A binder for YaaA, an S4 domain-containing protein from Bacilli, faces a problem of mixed chemistry. The site considered here is built largely from strands and loops, and it places aliphatic and aromatic side chains beside lysines, amides and exposed backbone. Burying nonpolar surface is generally favorable, but any polar group buried along with it needs a partner to replace the water it loses.

Target sequence: MADTVKINSEYVTLGQFLQMVDVVSTGGMAKAFLSEHPIYINGEQDNRRGRKLRNGDIVLIPGKGKLKIEQD

Starting binder, a nanobody of 119 residues: QVQLQESGGGLVQAGGSLRLSCAASGFLSGIFLTGWYRQAPGKEREFVAAIYDDGDTSYADSVKGRFTISRDNAKNTVYLQMNSLKPEDTAVYYCAAMRMYGGRVYEYWGQGTQVTVSS

Predicted complex (target, then binder):
Amino acid sequence: MADTVKINSEYVTLGQFLQMVDVVSTGGMAKAFLSEHPIYINGEQDNRRGRKLRNGDIVLIPGKGKLKIEQD
Amino acid sequence: QVQLQESGGGLVQAGGSLRLSCAASGFLSGIFLTGWYRQAPGKEREFVAAIYDDGDTSYADSVKGRFTISRDNAKNTVYLQMNSLKPEDTAVYYCAAMRMYGGRVYEYWGQGTQVTVSS
Repeated sequence: MADTVKINSEYVTLGQFLQMVDVVSTGGMAKAFLSEHPIYINGEQDNRRGRKLRNGDIVLIPGKGKLKIEQD
Repeated sequence: QVQLQESGGGLVQAGGSLRLSCAASGFLSGIFLTGWYRQAPGKEREFVAAIYDDGDTSYADSVKGRFTISRDNAKNTVYLQMNSLKPEDTAVYYCAAMRMYGGRVYEYWGQGTQVTVSS
């Protein structure tokens, strides 16, 4: 299982990220997931669906684990 | 069921250095992140640095290049080496550890240690 998720843009939003890593299948499911589960970004809780994730960010998703963002 | 004791705070001149320690005890299985957070008077607590169970680290932009987080697993102690200190680094520094269990995150906090940087 890869600890690293590659992005080809400056950022992706947390909502997009949850779909990219198969935690949820749709944006509506991302909203529901975020209302029920704390997400930690770089050690700080941030559950905003629009939170921008950039190169070097470390995201903790309860149940999925720790993932690091890398920009190509 | 996790106890955290910070030490190493104090008064230091701008440009100086301090090393904070966070000694952990109790039931430590499942701790995935230990980190440092700080709160200046009248401000919200902010993230400073974290070290993960696999050794990855994260830093706030304001401290990158000046602060280094490290861990001594034999002593269950996490350190924050703070170099090139500035007056804006003045705050109470808190150690926190986070455990994931049953799909939930549990946070454990120390009491804090004061760091004061004079100009």

None of these binders has been made or assayed, so every structure and every effect on binding is a prediction. Numbering runs sequentially along each chain and follows no antibody scheme. Each variant is built from the baseline, the best design so far, and compared with it.

The first variant changes Asp54 to Gly in the binder's CDR2 loop. The aspartate forms a salt bridge with target Lys66 but also lies near the like charge of target Asp3. The modelled interaction gets weaker, and Asp54 stays. No reliable pose emerges for the variant; presumably the salt bridge is worth more than relief from repulsion, and glycine may also loosen the loop.

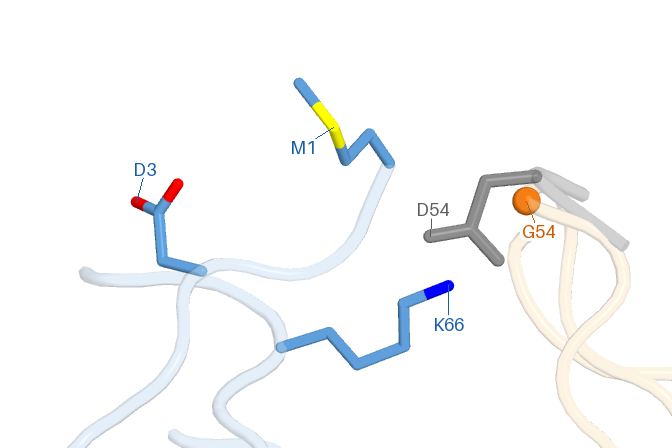
Asp54 to Gly, with the old residue in gray, the new one in orange, and target Met1, Asp3 and Lys66 in blue. Each close-up shows one of several predicted models, with close polar atoms joined by dashes; the text follows the consensus of the predictions, so the two can differ.

In CDR3, Met98 to Ile alters a side chain that rests against target Tyr40. This variant is predicted to bind better and becomes the baseline. Ile98 still meets Tyr40, while binder Leu33 gains contact with target Leu60, binder Asp54 and Asp56 settle against target Lys66, and Asp54 no longer lies close to target Asp3. The stiffer, branched side chain may seat the whole binder more favorably.

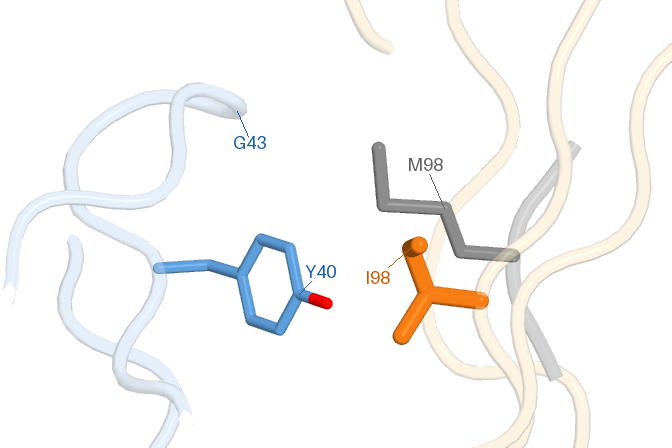
Met98 to Ile, with target Tyr40 and Gly43.

Tyr52 to Asn replaces a CDR2 residue that hydrogen-bonds to the backbone of target Gly43 and lies against target Ile58, Leu60 and Lys66. Predicted binding is far worse, and the baseline stands. The variant cannot be placed with confidence, but asparagine is probably too short to reach the backbone and too small to cover the nonpolar surface.

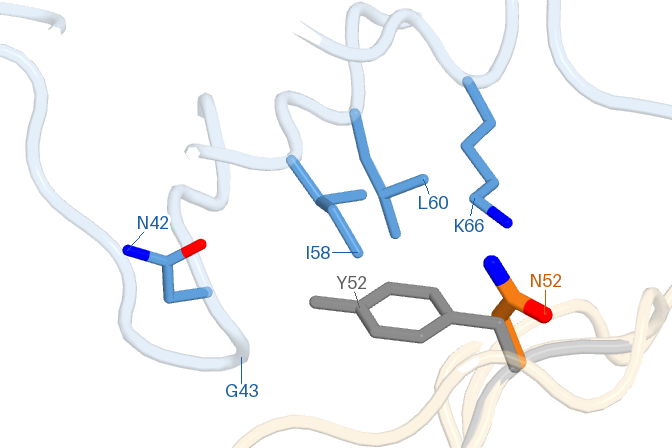
Tyr52 to Asn, laid onto the baseline's pose, with target Gly43, Ile58, Leu60 and Lys66.

Glu107 in CDR3 makes a hydrogen bond with target Tyr40. Changing Glu107 to Gln makes the modelled interaction much weaker, so glutamate is retained. There is no dependable pose to inspect. Since the two side chains are nearly the same shape, a likely explanation is that a charged carboxylate accepts the tyrosine's hydrogen bond better than a neutral amide.

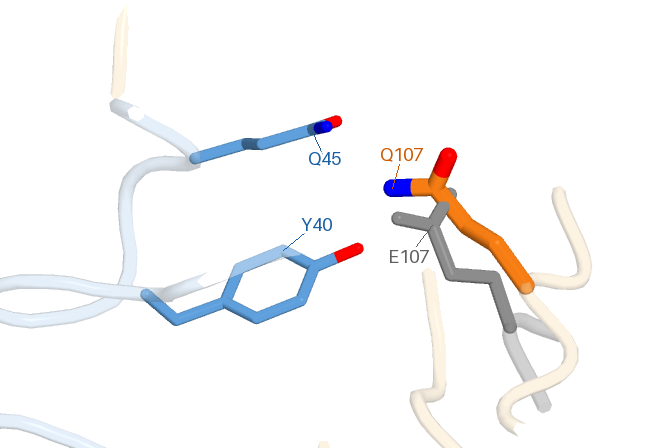
Glu107 to Gln, with target Tyr40 and Gln45.

The next substitution is Ser58 to Ile, at a CDR2 position touching target Asn42. The modelled interaction gets stronger, and the substitution is carried forward. Isoleucine keeps the Asn42 contact. Elsewhere, binder Phe32 reaches target Gly65, while binder Phe47 and Asp56 lose touch with target Asn42 and Ile58, respectively. The larger side chain may bury more surface, though these mixed changes do not settle the cause.

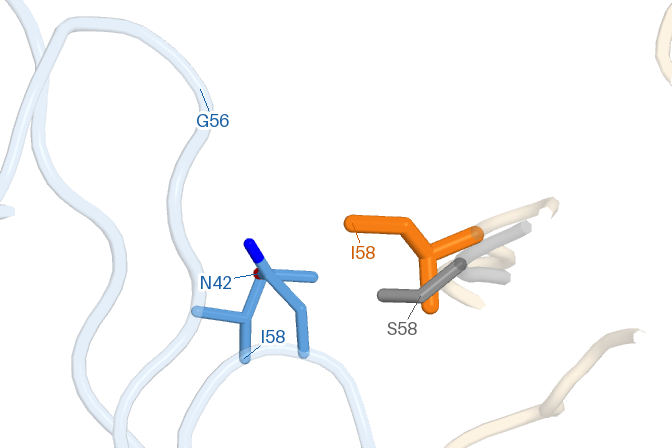
Binder Ser58 to Ile, with target Asn42, Gly56 and Ile58.

Leu33 to Ile moves a branch point in a CDR1 side chain that only grazes target Gly43 and Leu60. The variant is predicted to bind far worse and is set aside. Its pose is uncertain, and such light contacts do not explain the loss. Branching next to the backbone may disturb the binder's own packing.

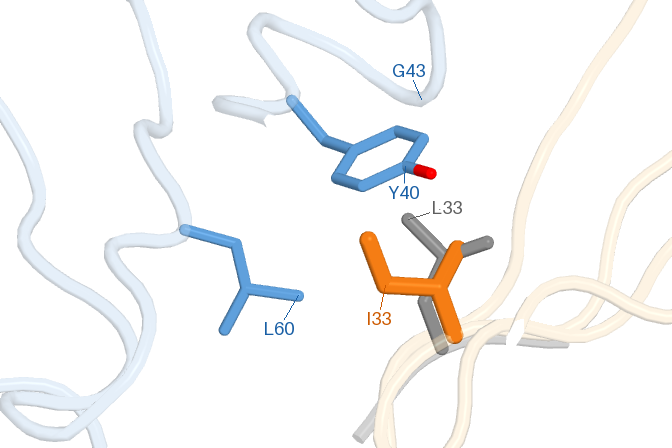
Leu33 to Ile, with target Tyr40, Gly43 and Leu60.

Tyr52 to Val puts an aliphatic residue where the binder's tyrosine bonds to the target's Gly43 backbone and covers its Ile58 and Lys66. The modelled interaction weakens sharply, and tyrosine stays. No convincing pose is found. Nonpolar character alone seems insufficient without the ring's reach or its hydroxyl.

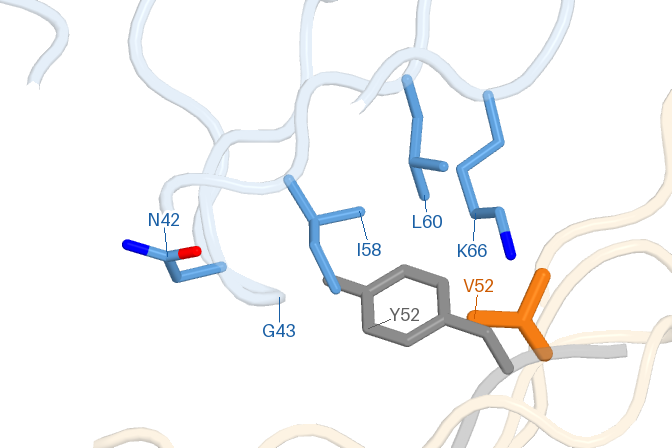
Tyr52 to Val, with target Gly43, Ile58, Leu60 and Lys66.

Binder Asp56, in CDR2, lies along target Lys66 and forms a salt bridge with it. With Asp56 to Leu, predicted binding is much worse, leaving the baseline as it is. The complex is poorly defined, but leucine is similar in shape and has no charge, which points to the lost ion pair.

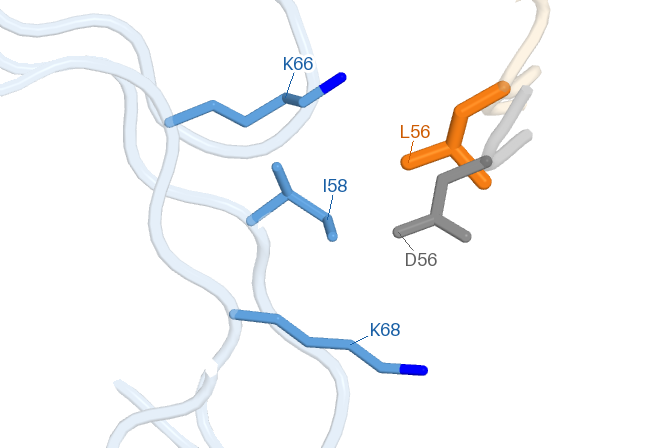
Asp56 to Leu, with target Ile58, Lys66 and Lys68.

Tyr52 to Asp introduces a negative charge in place of the binder ring that contacts target Gly43, Ile58 and Lys66. The modelled interaction is far weaker, and the substitution is dropped. Although no trustworthy pose results, any attraction to the lysine apparently fails to repay the loss of packing and of the backbone hydrogen bond.

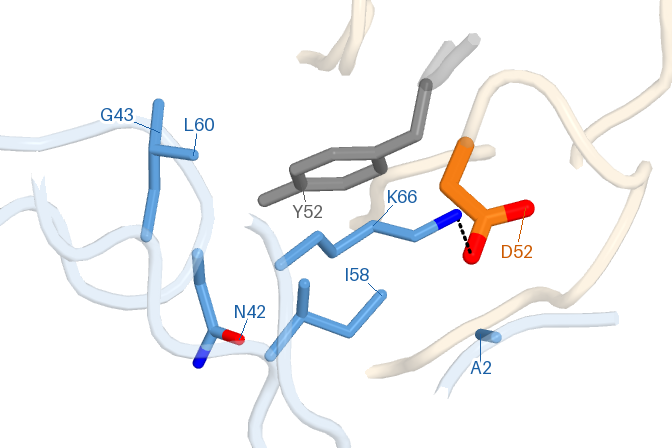
Tyr52 to Asp, with target Gly43, Ile58, Leu60 and Lys66.

Asp56 to Tyr exchanges a binder carboxylate paired with target Lys66 for an aromatic ring. This variant is predicted to bind much worse, so aspartate remains. Its placement on the target is unresolved. A ring can interact favorably with a lysine, but here it seems a poor replacement for a salt bridge.

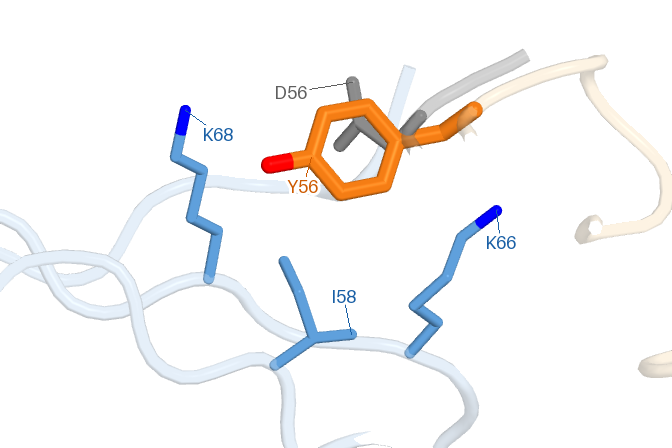
Asp56 to Tyr, with target Ile58, Lys66 and Lys68.

In CDR1, Phe32 to Asp puts a small acid in place of a ring that touches target Leu60 and Gly65. Predicted binding improves, and Asp32 joins Ile58 and Ile98 in the baseline. The aspartate keeps the Leu60 contact, and binder Met100 now reaches target Tyr40. No new salt bridge appears, so the reason is unclear; less bulk or a longer-range attraction to target Lys66 could contribute.

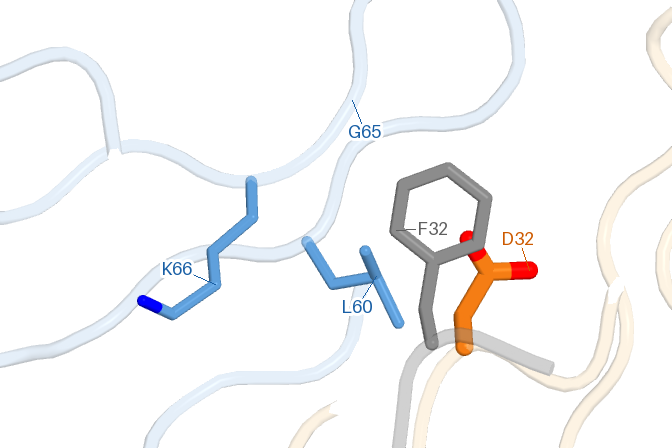
Phe32 to Asp, with target Leu60, Gly65 and Lys66.

Asp56 to Tyr recurs on this new baseline, where the binder's aspartate still pairs with target Lys66. Again the modelled interaction gets much weaker, and the variant is discarded without a credible pose. The added acid at binder position 32 apparently cannot stand in for the one removed.

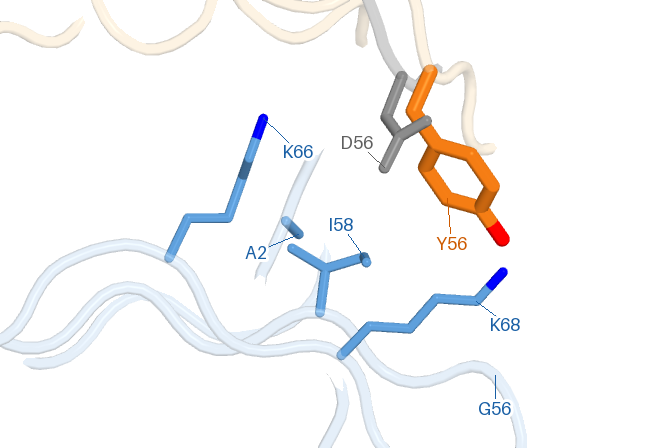
Asp56 to Tyr, with target Ala2, Gly56, Ile58, Lys66 and Lys68.

Asp56 to Gln makes the same partner of target Lys66 neutral while keeping it polar. Binding is predicted to be far worse, and Asp56 is kept. Glutamine touches target Ile58 and hydrogen-bonds to target Lys68, and binder Tyr52 and Ile58 gain some packing. However, the salt bridge is gone, and binder Asp32, Asp54 and Met100 lose their packing against target Leu60, Lys66 and Tyr40, respectively. The new contacts seem unable to make up for these losses.

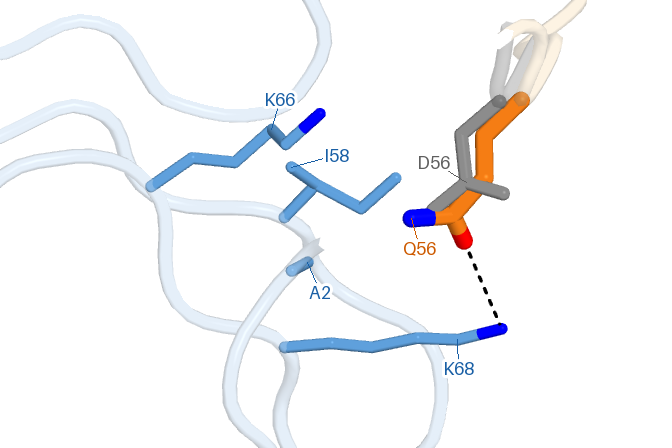
Asp56 to Gln, with target Ala2, Ile58, Lys66 and Lys68.

Ser29 to Phe enlarges a CDR1 residue that has no consistent contact with the target. The modelled interaction is essentially unchanged, and the baseline keeps serine. Phenylalanine finds no lasting partner either, probably because the position lies outside the interface.

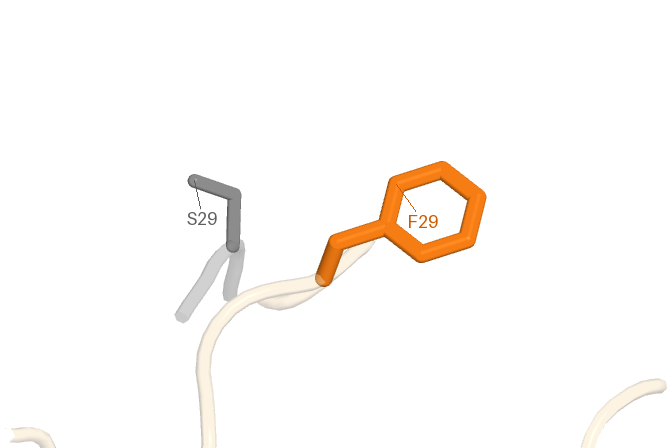
Ser29 to Phe, with no target residue near enough to be drawn.

Gly103 to Leu adds a side chain where CDR3 just brushes target His37 and Pro62. The variant is predicted to bind better and takes over as the baseline. Leucine nestles against target Phe33, His37 and Pro62, and binder Gly102 gains a backbone-to-backbone hydrogen bond with target Gly63. Covering this cluster of rings likely buries nonpolar surface and steadies the loop.

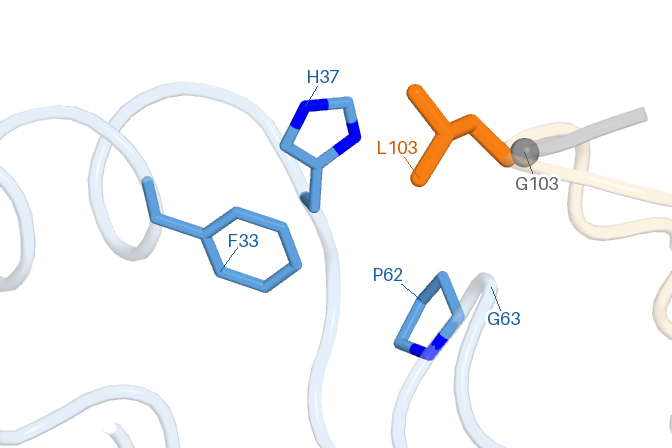
Gly103 to Leu, with target Phe33, His37, Pro62 and Gly63.

The binder's Ile58 now contacts both Asn42 and Ile58 of the target. Changing binder Ile58 to Phe leaves predicted binding about the same, so isoleucine stays. The ring keeps only the Asn42 contact, which suggests that this position rewards nonpolar bulk without demanding one shape.

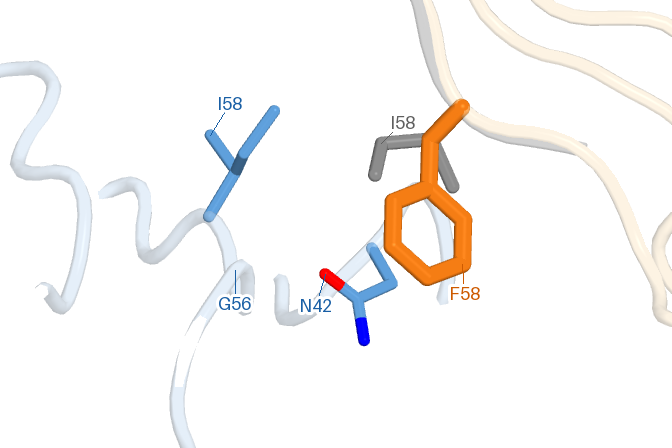
Binder Ile58 to Phe, with target Asn42, Gly56 and Ile58.

Asp56 to Leu is repeated on the baseline carrying Leu103, again removing a salt bridge to target Lys66. The modelled interaction gets weaker, and the substitution is not kept. This time leucine can be seen resting on target Ile58, while binder Asp54 gives up its packing against Lys66 to touch target Met1 and bond to the backbone of target Ala2. The loss is milder than before, perhaps because CDR3 is better anchored, but nonpolar contact still appears to be worth less than the ion pair.

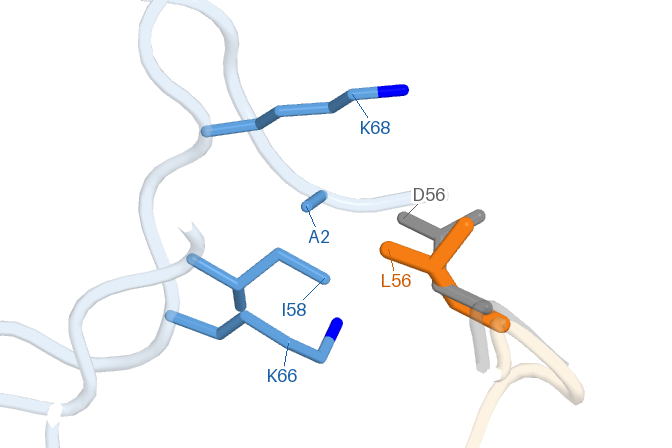
Asp56 to Leu, with target Ala2, Ile58, Lys66 and Lys68.

Val105 to Thr swaps a methyl for a hydroxyl in a CDR3 residue lying against target Pro38, Tyr40 and Pro62. The modelled interaction holds about level, and valine is retained. Threonine keeps the Pro38 and Tyr40 contacts but loses Pro62, so the shared branched shape may matter more than polarity.

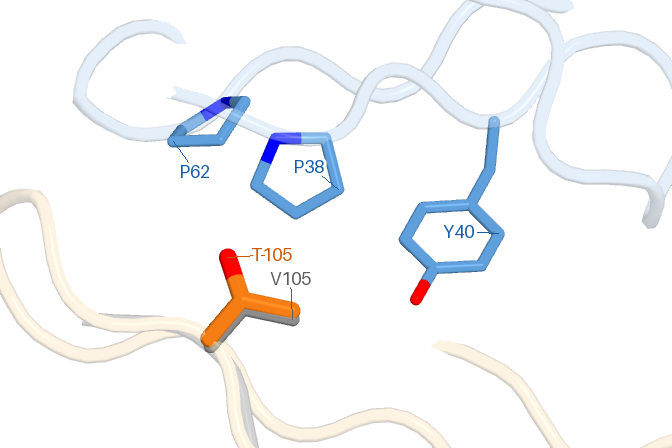
Val105 to Thr, with target Pro38, Tyr40 and Pro62.

The best design overall combines Phe32 to Asp, Ser58 to Ile, Met98 to Ile and Gly103 to Leu. It is predicted to bind far better than the starting nanobody, with a confidently modelled interface.

Final sequence: QVQLQESGGGLVQAGGSLRLSCAASGFLSGIDLTGWYRQAPGKEREFVAAIYDDGDTIYADSVKGRFTISRDNAKNTVYLQMNSLKPEDTAVYYCAAIRMYGLRVYEYWGQGTQVTVSS

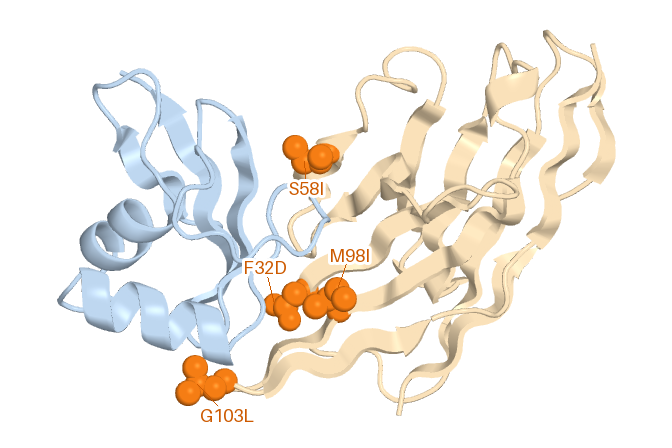
The final complex, with the target in pale blue, the binder in pale orange and the side chains that differ from the start as orange spheres.

The predictions favor a binder that holds a few polar anchors fixed and adds packing around them. In CDR2, Tyr52 supplies both a hydrogen bond to the target's Gly43 backbone and a ring over its Ile58 and Lys66, while Asp54 and Asp56 pair with that lysine. In CDR3, Glu107 hydrogen-bonds to target Tyr40, which binder Ile98, Met100 and Val105 surround. The framework's Tyr37 and Phe47 meet the target loop around Gly43, although no variant probes them.

Around these anchors, the models prefer isoleucine at binder position 98, leucine at 103 to cover target Phe33, His37 and Pro62, a sizeable nonpolar residue at 58, and aspartate over phenylalanine at 32. Position 105 accepts valine or threonine, and position 29 appears to matter little. The substitutions to avoid, on these predictions, are those that remove the acid at 54, 56 or 107, trade Tyr52 for a small side chain, or turn Leu33 into isoleucine.